Student: What are the starting sequences?

The target, a (S)-ureidoglycine aminohydrolase cupin domain-containing protein from Conexibacter arvalis: MAMHRMETAGAALTPAGRKATTIAGDPVEAWTALYEDERVEVGVWECTPGSFTSHWDGRTESIHVISGEGTLIEEDGTRHELTPGALVVMPAGARGTWEIRETIVKSYTIVQSG

The nanobody, numbered sequentially rather than by an antibody scheme: QVQLVESGGGLVQAGGSLRLSCAASGSKFRLLLMGWYRQAPGKQREVVATSSIGGITTYADSVKGRFTISRDNDKNTVDLQMNNLKPEDTADYYCRALRFAPGGNESDYWGQGTQVTVSS

Computed backbone of the complex, before any changes:
Amino acid sequence: MAMHRMETAGAALTPAGRKATTIAGDPVEAWTALYEDERVEVGVWECTPGSFTSHWDGRTESIHVISGEGTLIEEDGTRHELTPGALVVMPAGARGTWEIRETIVKSYTIVQSG
Amino acid sequence: QVQLVESGGGLVQAGGSLRLSCAASGSKFRLLLMGWYRQAPGKQREVVATSSIGGITTYADSVKGRFTISRDNDKNTVDLQMNNLKPEDTADYYCRALRFAPGGNESDYWGQGTQVTVSS
């Protein structure tokens, strides 16, 4: 099977529009998948400043922050800073709020619950 | 955009069988979490069965052993085989598709529904 590779710096991302769950600002996301199959998706995502809610029903997502600044906040108020080099995992069932202050670019891996 | 069209509903006697089909278009079908939901008169919409992207199925307790969800990635369809039908299965049945997004949340699509009536 062939291996897959991309450069994350300056990657061309497909626009996906405004976050439907926006609380504040005008966060707009874009992403592209390097690899995808029935269980796994790997790629690069960006989102502009703003605040919105998210949930990870039926999947776990691991992210590595490449650039930008923000915070991911759990329902109980626990805060996870999102700065370059941060590695964060949202297990299946997680709920959170994003507060993005500078456009975040991240690589991501999504694994479907099986 | 994903568009969903249900078919196969109708009137059936208790103990009978019916097969519902949902055709999906507009997005990569293999990337969609698919499900069947139902809404009886005066009740809230409830999950009946789901089929994950990887083919893992779930069922509501009230339909386990009687209903089977199946997925055909070549035809872009998800079907619900309903056996040993009971009057309490009478409802509008809806197909649902989810496209997961990185960063959480998903794009959520619903069909227009198909009516199932189970007579005693």

And where is the site?

Tutor: Mostly on the target's strands. The nanobody's CDR3 reaches the target's aromatic Trp31, Trp45, Trp98 and Tyr108, with Lys19 and Arg59 nearby. CDR1 meets the target's acidic Glu36, and CDR2 touches its Glu38 and Gln112. All structures here are modeled, so every binding effect is a prediction, not a measurement. Each design makes substitutions in the incumbent, the best nanobody so far.

Student: Leu31 rests on target Glu36, and Gly104's backbone hydrogen-bonds to target Lys19. Is predicted binding gained or reduced with L31R+G104T?

Tutor: Reduced. No reliable pose emerges. Threonine may crowd the CDR3 turn, but the two substitutions can't be separated.

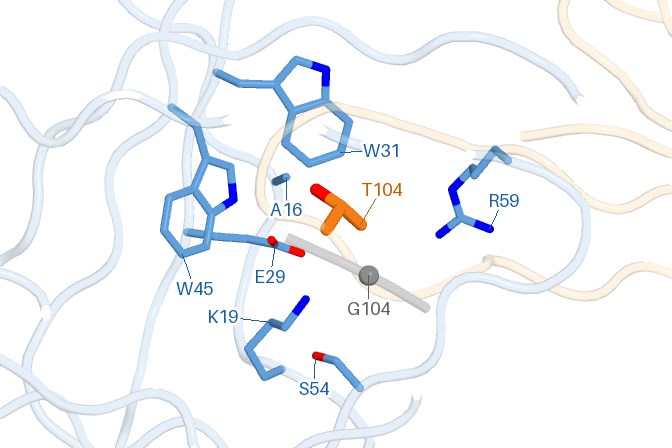
G104T overlaid on the earlier pose near target Lys19, Trp31 and Ser54, with the old side chain gray, the new orange and target residues blue. Throughout, dashed lines are the polar contacts of just the one model drawn; the text follows the consensus of the predictions, so the two can differ.

Student: Tell me if G104E, at that same Lys19 contact, compromises binding.

Tutor: Yes, predicted binding is compromised, and the pose is again uncertain. This substitution stands alone, suggesting the turn needs glycine's small size or backbone freedom.

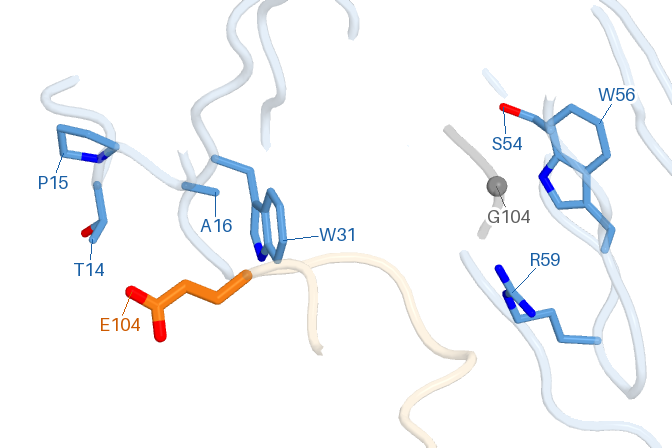
G104E overlaid on the earlier pose near target Trp31, Ser54 and Arg59.

Student: Phe100 lies against target Arg59, while Asn105 hydrogen-bonds to target Thr21, Thr53, His55 and Arg59. True or false: F100P+N105T would outperform the incumbent.

Tutor: True, it is predicted to, and it becomes the incumbent. Pro100 still meets Arg59. Thr105 keeps the backbone bond to Arg59, hydrogen-bonds to Lys19, and nestles against Lys19 and target Phe52. Proline may stiffen the loop while threonine adds nonpolar contact, though neither is tested alone.

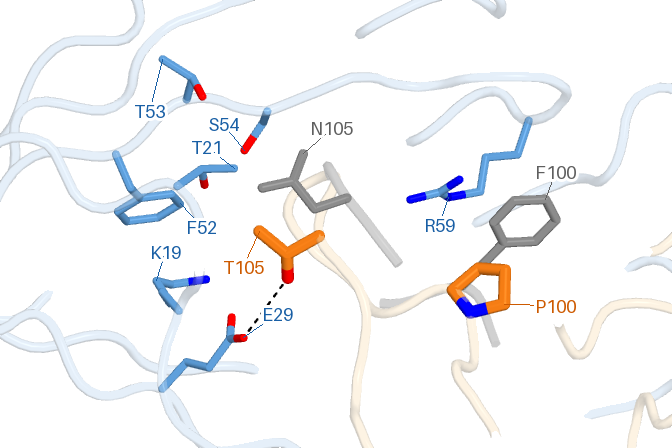
F100P+N105T with target Lys19, Phe52 and Arg59.

Student: Ile53 now has no lasting contact, and Arg99 forms salt bridges with target Glu36 and Glu41. Is predicted binding gained or reduced with I53S+R99K?

Tutor: Neither; it's about unchanged, so the incumbent stays. Ser53 makes no stable contact either, and Lys99 bridges only to Glu36. Keeping a positive charge beside these acids may be enough.

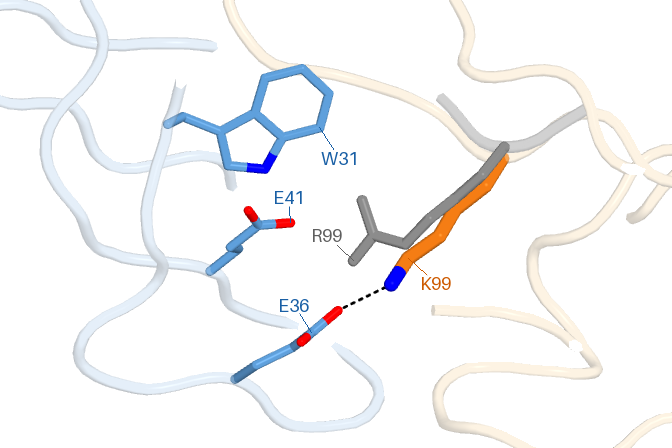
R99K with target Glu36 and Glu41.

Student: Leu31 now touches target Gln112, and Thr105 sits against target Lys19 and Phe52. Tell me if L31K+T105S compromises binding.

Tutor: Yes, in the model it does. The pose shifts: Lys31 pairs with target Glu36, but the nanobody's Arg99 loses that partner, and Ser105 only grazes target Ser54. Losing threonine's methyl group or rearranging the charges could be responsible.

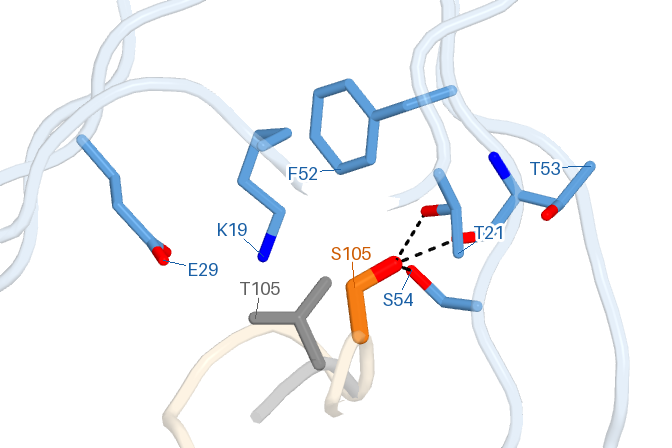
T105S with target Lys19, Phe52 and Ser54.

Student: Leu32, in CDR1, has no consistent target contact. True or false: L32I would outperform the incumbent.

Tutor: True, by a wide predicted margin, and it takes over. Ile32 merely brushes target Arg59, which hardly explains the gain. However, the nanobody's Phe29 gains contact with target Arg39 and Val40, and Lys28's backbone bonds to target Glu36. Isoleucine, branched close to the backbone, may reposition CDR1.

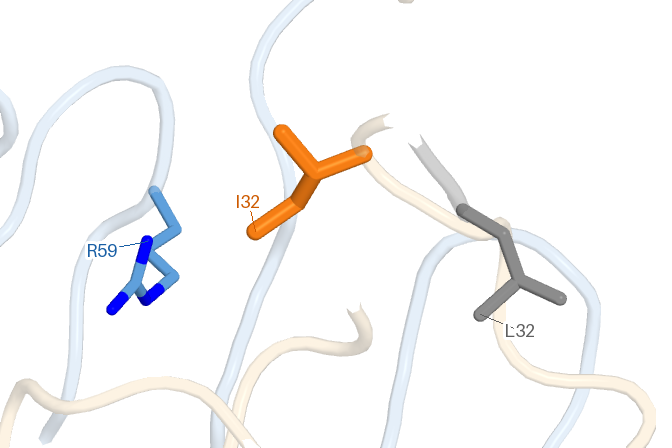
L32I near target Arg59, with the old nanobody overlaid on the new pose.

Student: Phe29 lies across target Arg39, Val40, Glu41, Ile110 and Gln112. Gly103's backbone hydrogen-bonds to target Ser54, Glu61 and Trp98. Is predicted binding gained or reduced with F29H+G103V?

Tutor: Greatly reduced, with no dependable pose. Histidine is more polar than phenylalanine, and valine may be too bulky for the loop tip. Either could be the cause.

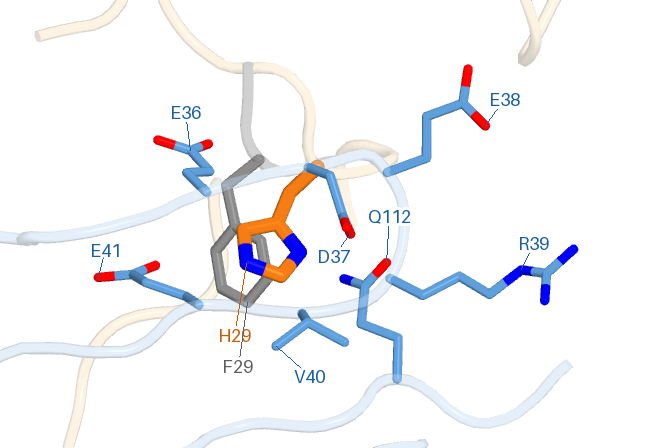
F29H with target Arg39, Val40, Glu41 and Gln112.

Student: Arg99 pairs with target Glu36 and Glu41, and Pro102 fits against target Trp31, Trp45, Tyr108 and Ile110. Tell me if R99Y+P102V compromises binding.

Tutor: Yes, severely, in the prediction. The model finds no convincing placement. Tyrosine cannot form salt bridges and valine lacks proline's ring, so both losses plausibly matter.

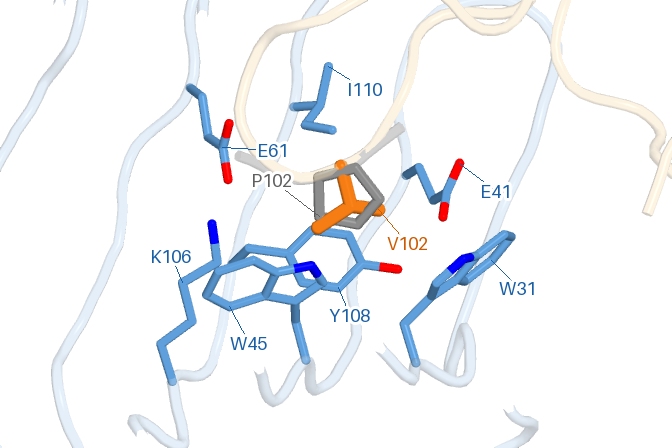
P102V with target Trp31, Trp45, Tyr108 and Ile110.

Student: Arg30 hydrogen-bonds with target Glu38, Gln112 and Ser113, while Ile32 skims target Arg59. True or false: R30S+I32L would outperform the incumbent.

Tutor: False, it is expected to underperform badly. Ser30 scarcely reaches Glu38, Leu32 makes no lasting contact, and Phe29 comes away from target Arg39, Val40 and Glu41. That fits Ile32 positioning CDR1, although losing Arg30 may contribute too.

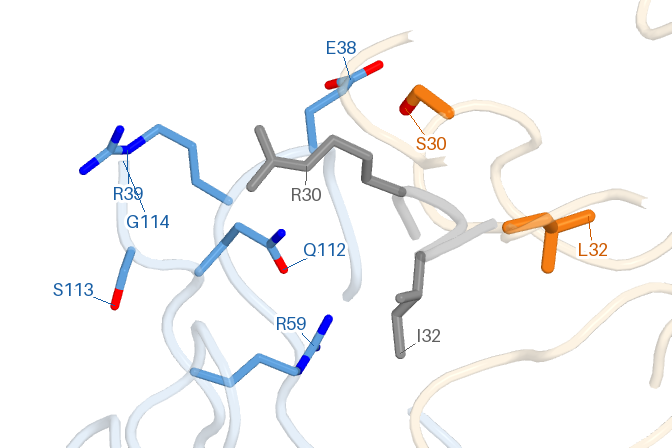
R30S+I32L with target Glu38, Arg59, Gln112 and Ser113.

Student: Ser27 hydrogen-bonds to target Glu36, and Gly104 now bonds backbone to backbone with target His55. Is predicted binding gained or reduced with S27Y+G104K?

Tutor: Sharply reduced, without a trustworthy pose. This agrees with position 104 needing glycine, though tyrosine could also disrupt the Glu36 bond.

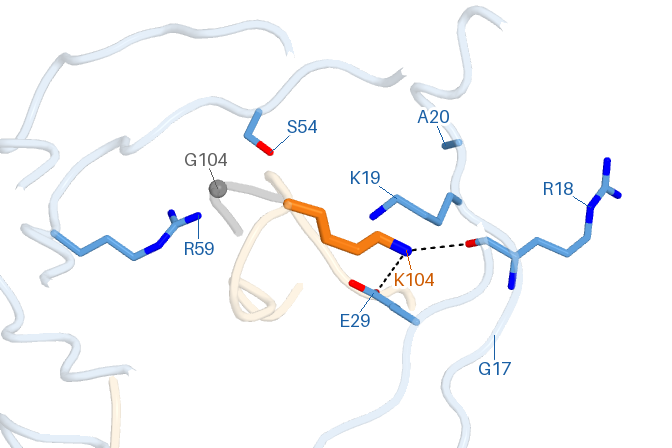
G104K with target Lys19, Glu29 and Arg59.

Student: Phe29 covers the target patch around Val40 and Ile110, and Arg30 holds target Glu38, Gln112 and Ser113. Tell me if F29Y+R30S compromises binding.

Tutor: Yes, predicted binding falls steeply. Tyr29 keeps most of the patch but loses Ile110. Ser30 bonds to Glu38 but lets go of Gln112 and Ser113. Both designs with R30S fare badly, hinting that arginine's reach matters, but neither isolates it.

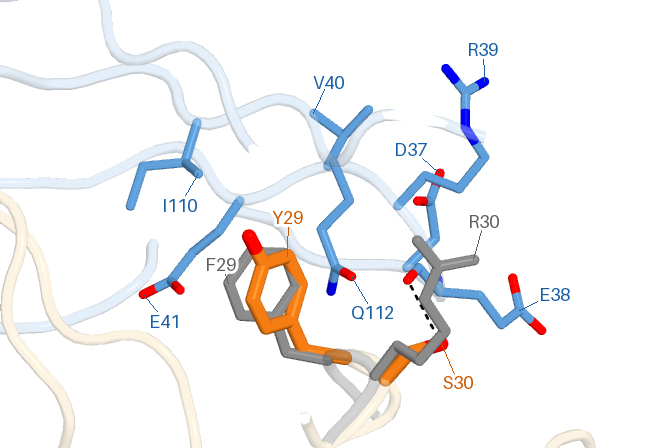
F29Y+R30S with target Glu38, Val40, Ile110 and Gln112.

Student: Gly103 bonds through its backbone to target Ser54, Glu61 and Trp98. Glu106 hydrogen-bonds to target His55 and pairs with target Arg59. True or false: G103D+E106L would outperform the incumbent.

Tutor: False, it is predicted to trail far behind. Asp103 keeps the backbone bonds and pairs with target Lys19, but sits among the target's Trp45, Phe52 and Trp98, close to its negative Glu29. Leu106 hardly meets Arg59. Burying a charge near another acid probably costs something, as may losing Glu106's salt bridge.

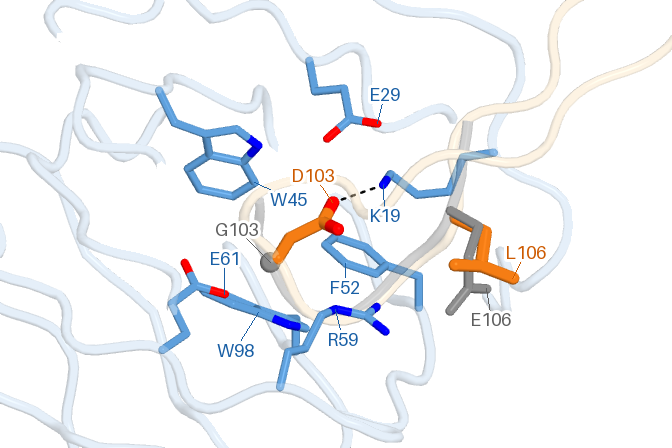
G103D+E106L with target Lys19, Glu29, Trp45, Arg59 and Trp98.

Student: Ile53 just grazes target Gln112, and Gly103 has those same backbone bonds. Is predicted binding gained or reduced with I53S+G103A?

Tutor: Gained, and this is the new incumbent. Ser53 has no persistent contact. Ala103 preserves the bonds and tucks its methyl against target Trp45, Phe52 and Trp98. Alanine is the likelier contributor, though it isn't isolated. The pocket seems to accept a small neutral group, whereas valine may be too large and aspartate too polar.

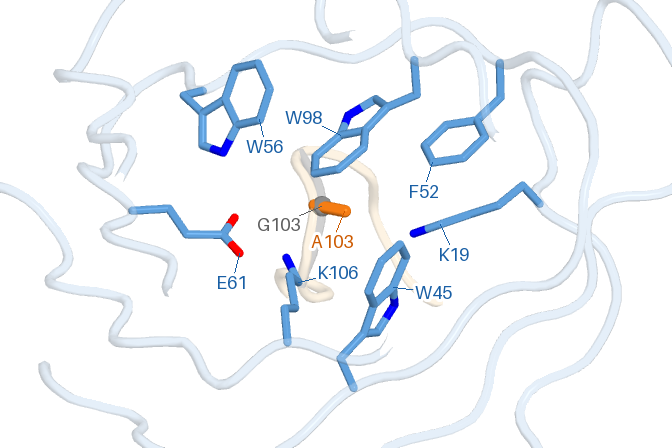
G103A with target Trp45, Phe52, Glu61 and Trp98.

Student: Glu106 still engages target His55 and Arg59. Tell me if E106F compromises binding.

Tutor: Yes, the computed binding weakens. Phe106 finds no stable partner, and Ser27 loses its bond to target Glu36. As with leucine, a nonpolar side chain apparently cannot replace an acid beside Arg59.

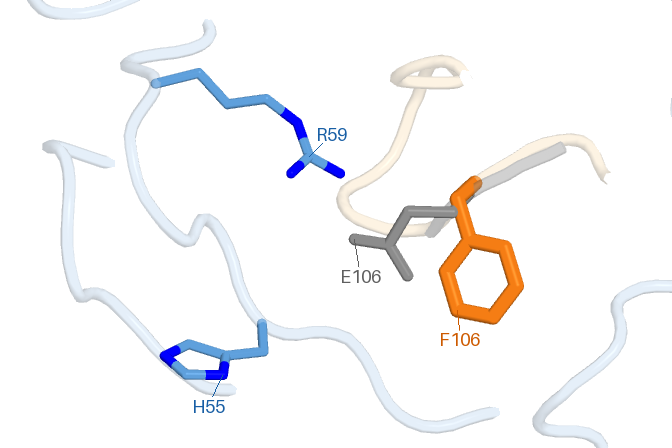
E106F with target His55 and Arg59.

Student: Pro102 rests on target Trp31, Trp45 and Tyr108, and its backbone bonds to target Lys19. True or false: P102G would outperform the incumbent.

Tutor: False, it would underperform heavily in the model. Gly102 makes only faint contacts, and the nanobody's Ala101 and Thr105 slip off target Trp31 and Phe52, respectively. Proline probably both fills this aromatic hollow and holds the loop's shape.

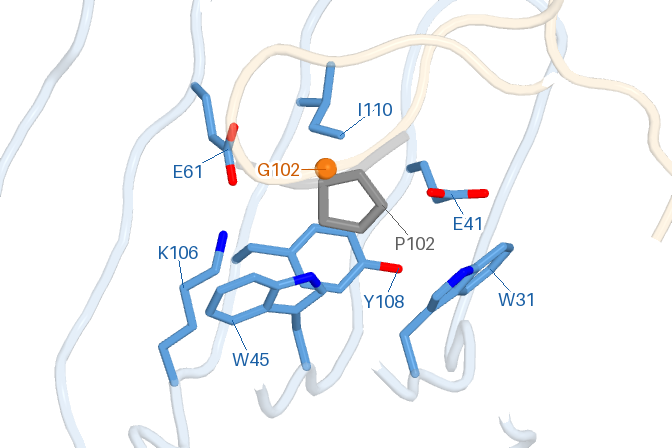
P102G with target Trp31, Trp45 and Tyr108.

Student: Phe29 still spans the patch around target Val40, and Gly104 bonds to target His55's backbone. Is predicted binding gained or reduced with F29L+G104T?

Tutor: Much reduced, and no credible pose results. Leucine lacks the broad flat ring, and every design replacing Gly104 has fared poorly, so the blame can't be apportioned.

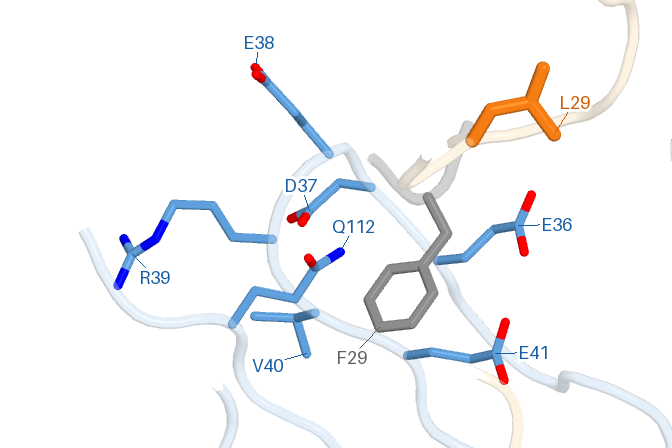
F29L overlaid on the earlier pose near target Arg39, Val40 and Gln112.

Student: Which design is best overall?

Tutor: The one carrying L32I+I53S+F100P+G103A+N105T. It is predicted to bind far better than the start, with a confidently modeled interface.

Its sequence: QVQLVESGGGLVQAGGSLRLSCAASGSKFRLILMGWYRQAPGKQREVVATSSSGGITTYADSVKGRFTISRDNDKNTVDLQMNNLKPEDTADYYCRALRPAPAGTESDYWGQGTQVTVSS

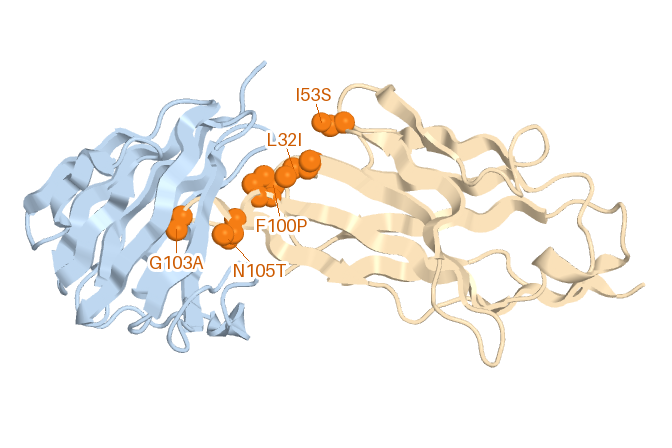
The final complex, with the target pale blue, the nanobody pale orange and side chains that differ from the start as orange spheres.

Student: So what does this target want from a binder?

Tutor: The predictions favor a compact CDR3 tip in the target's aromatic pocket: proline at 102, alanine at 103 and glycine at 104, flanked by Pro100 and Thr105. They favor complementary charges around it, with a positive residue at 99 facing target Glu36 and Glu41, and glutamate at 106 facing target Arg59.

In CDR1, they favor isoleucine at 32, apparently for positioning Phe29 on the target's Val40 patch and Arg30 beside its Glu38. The evidence is firmest for 32, 102, 104 and 106, which were each changed alone.

They argue against any side chain at 104, bulk or charge at 103, removing proline at 102, nonpolar residues at 106, and disturbing Phe29 or Arg30.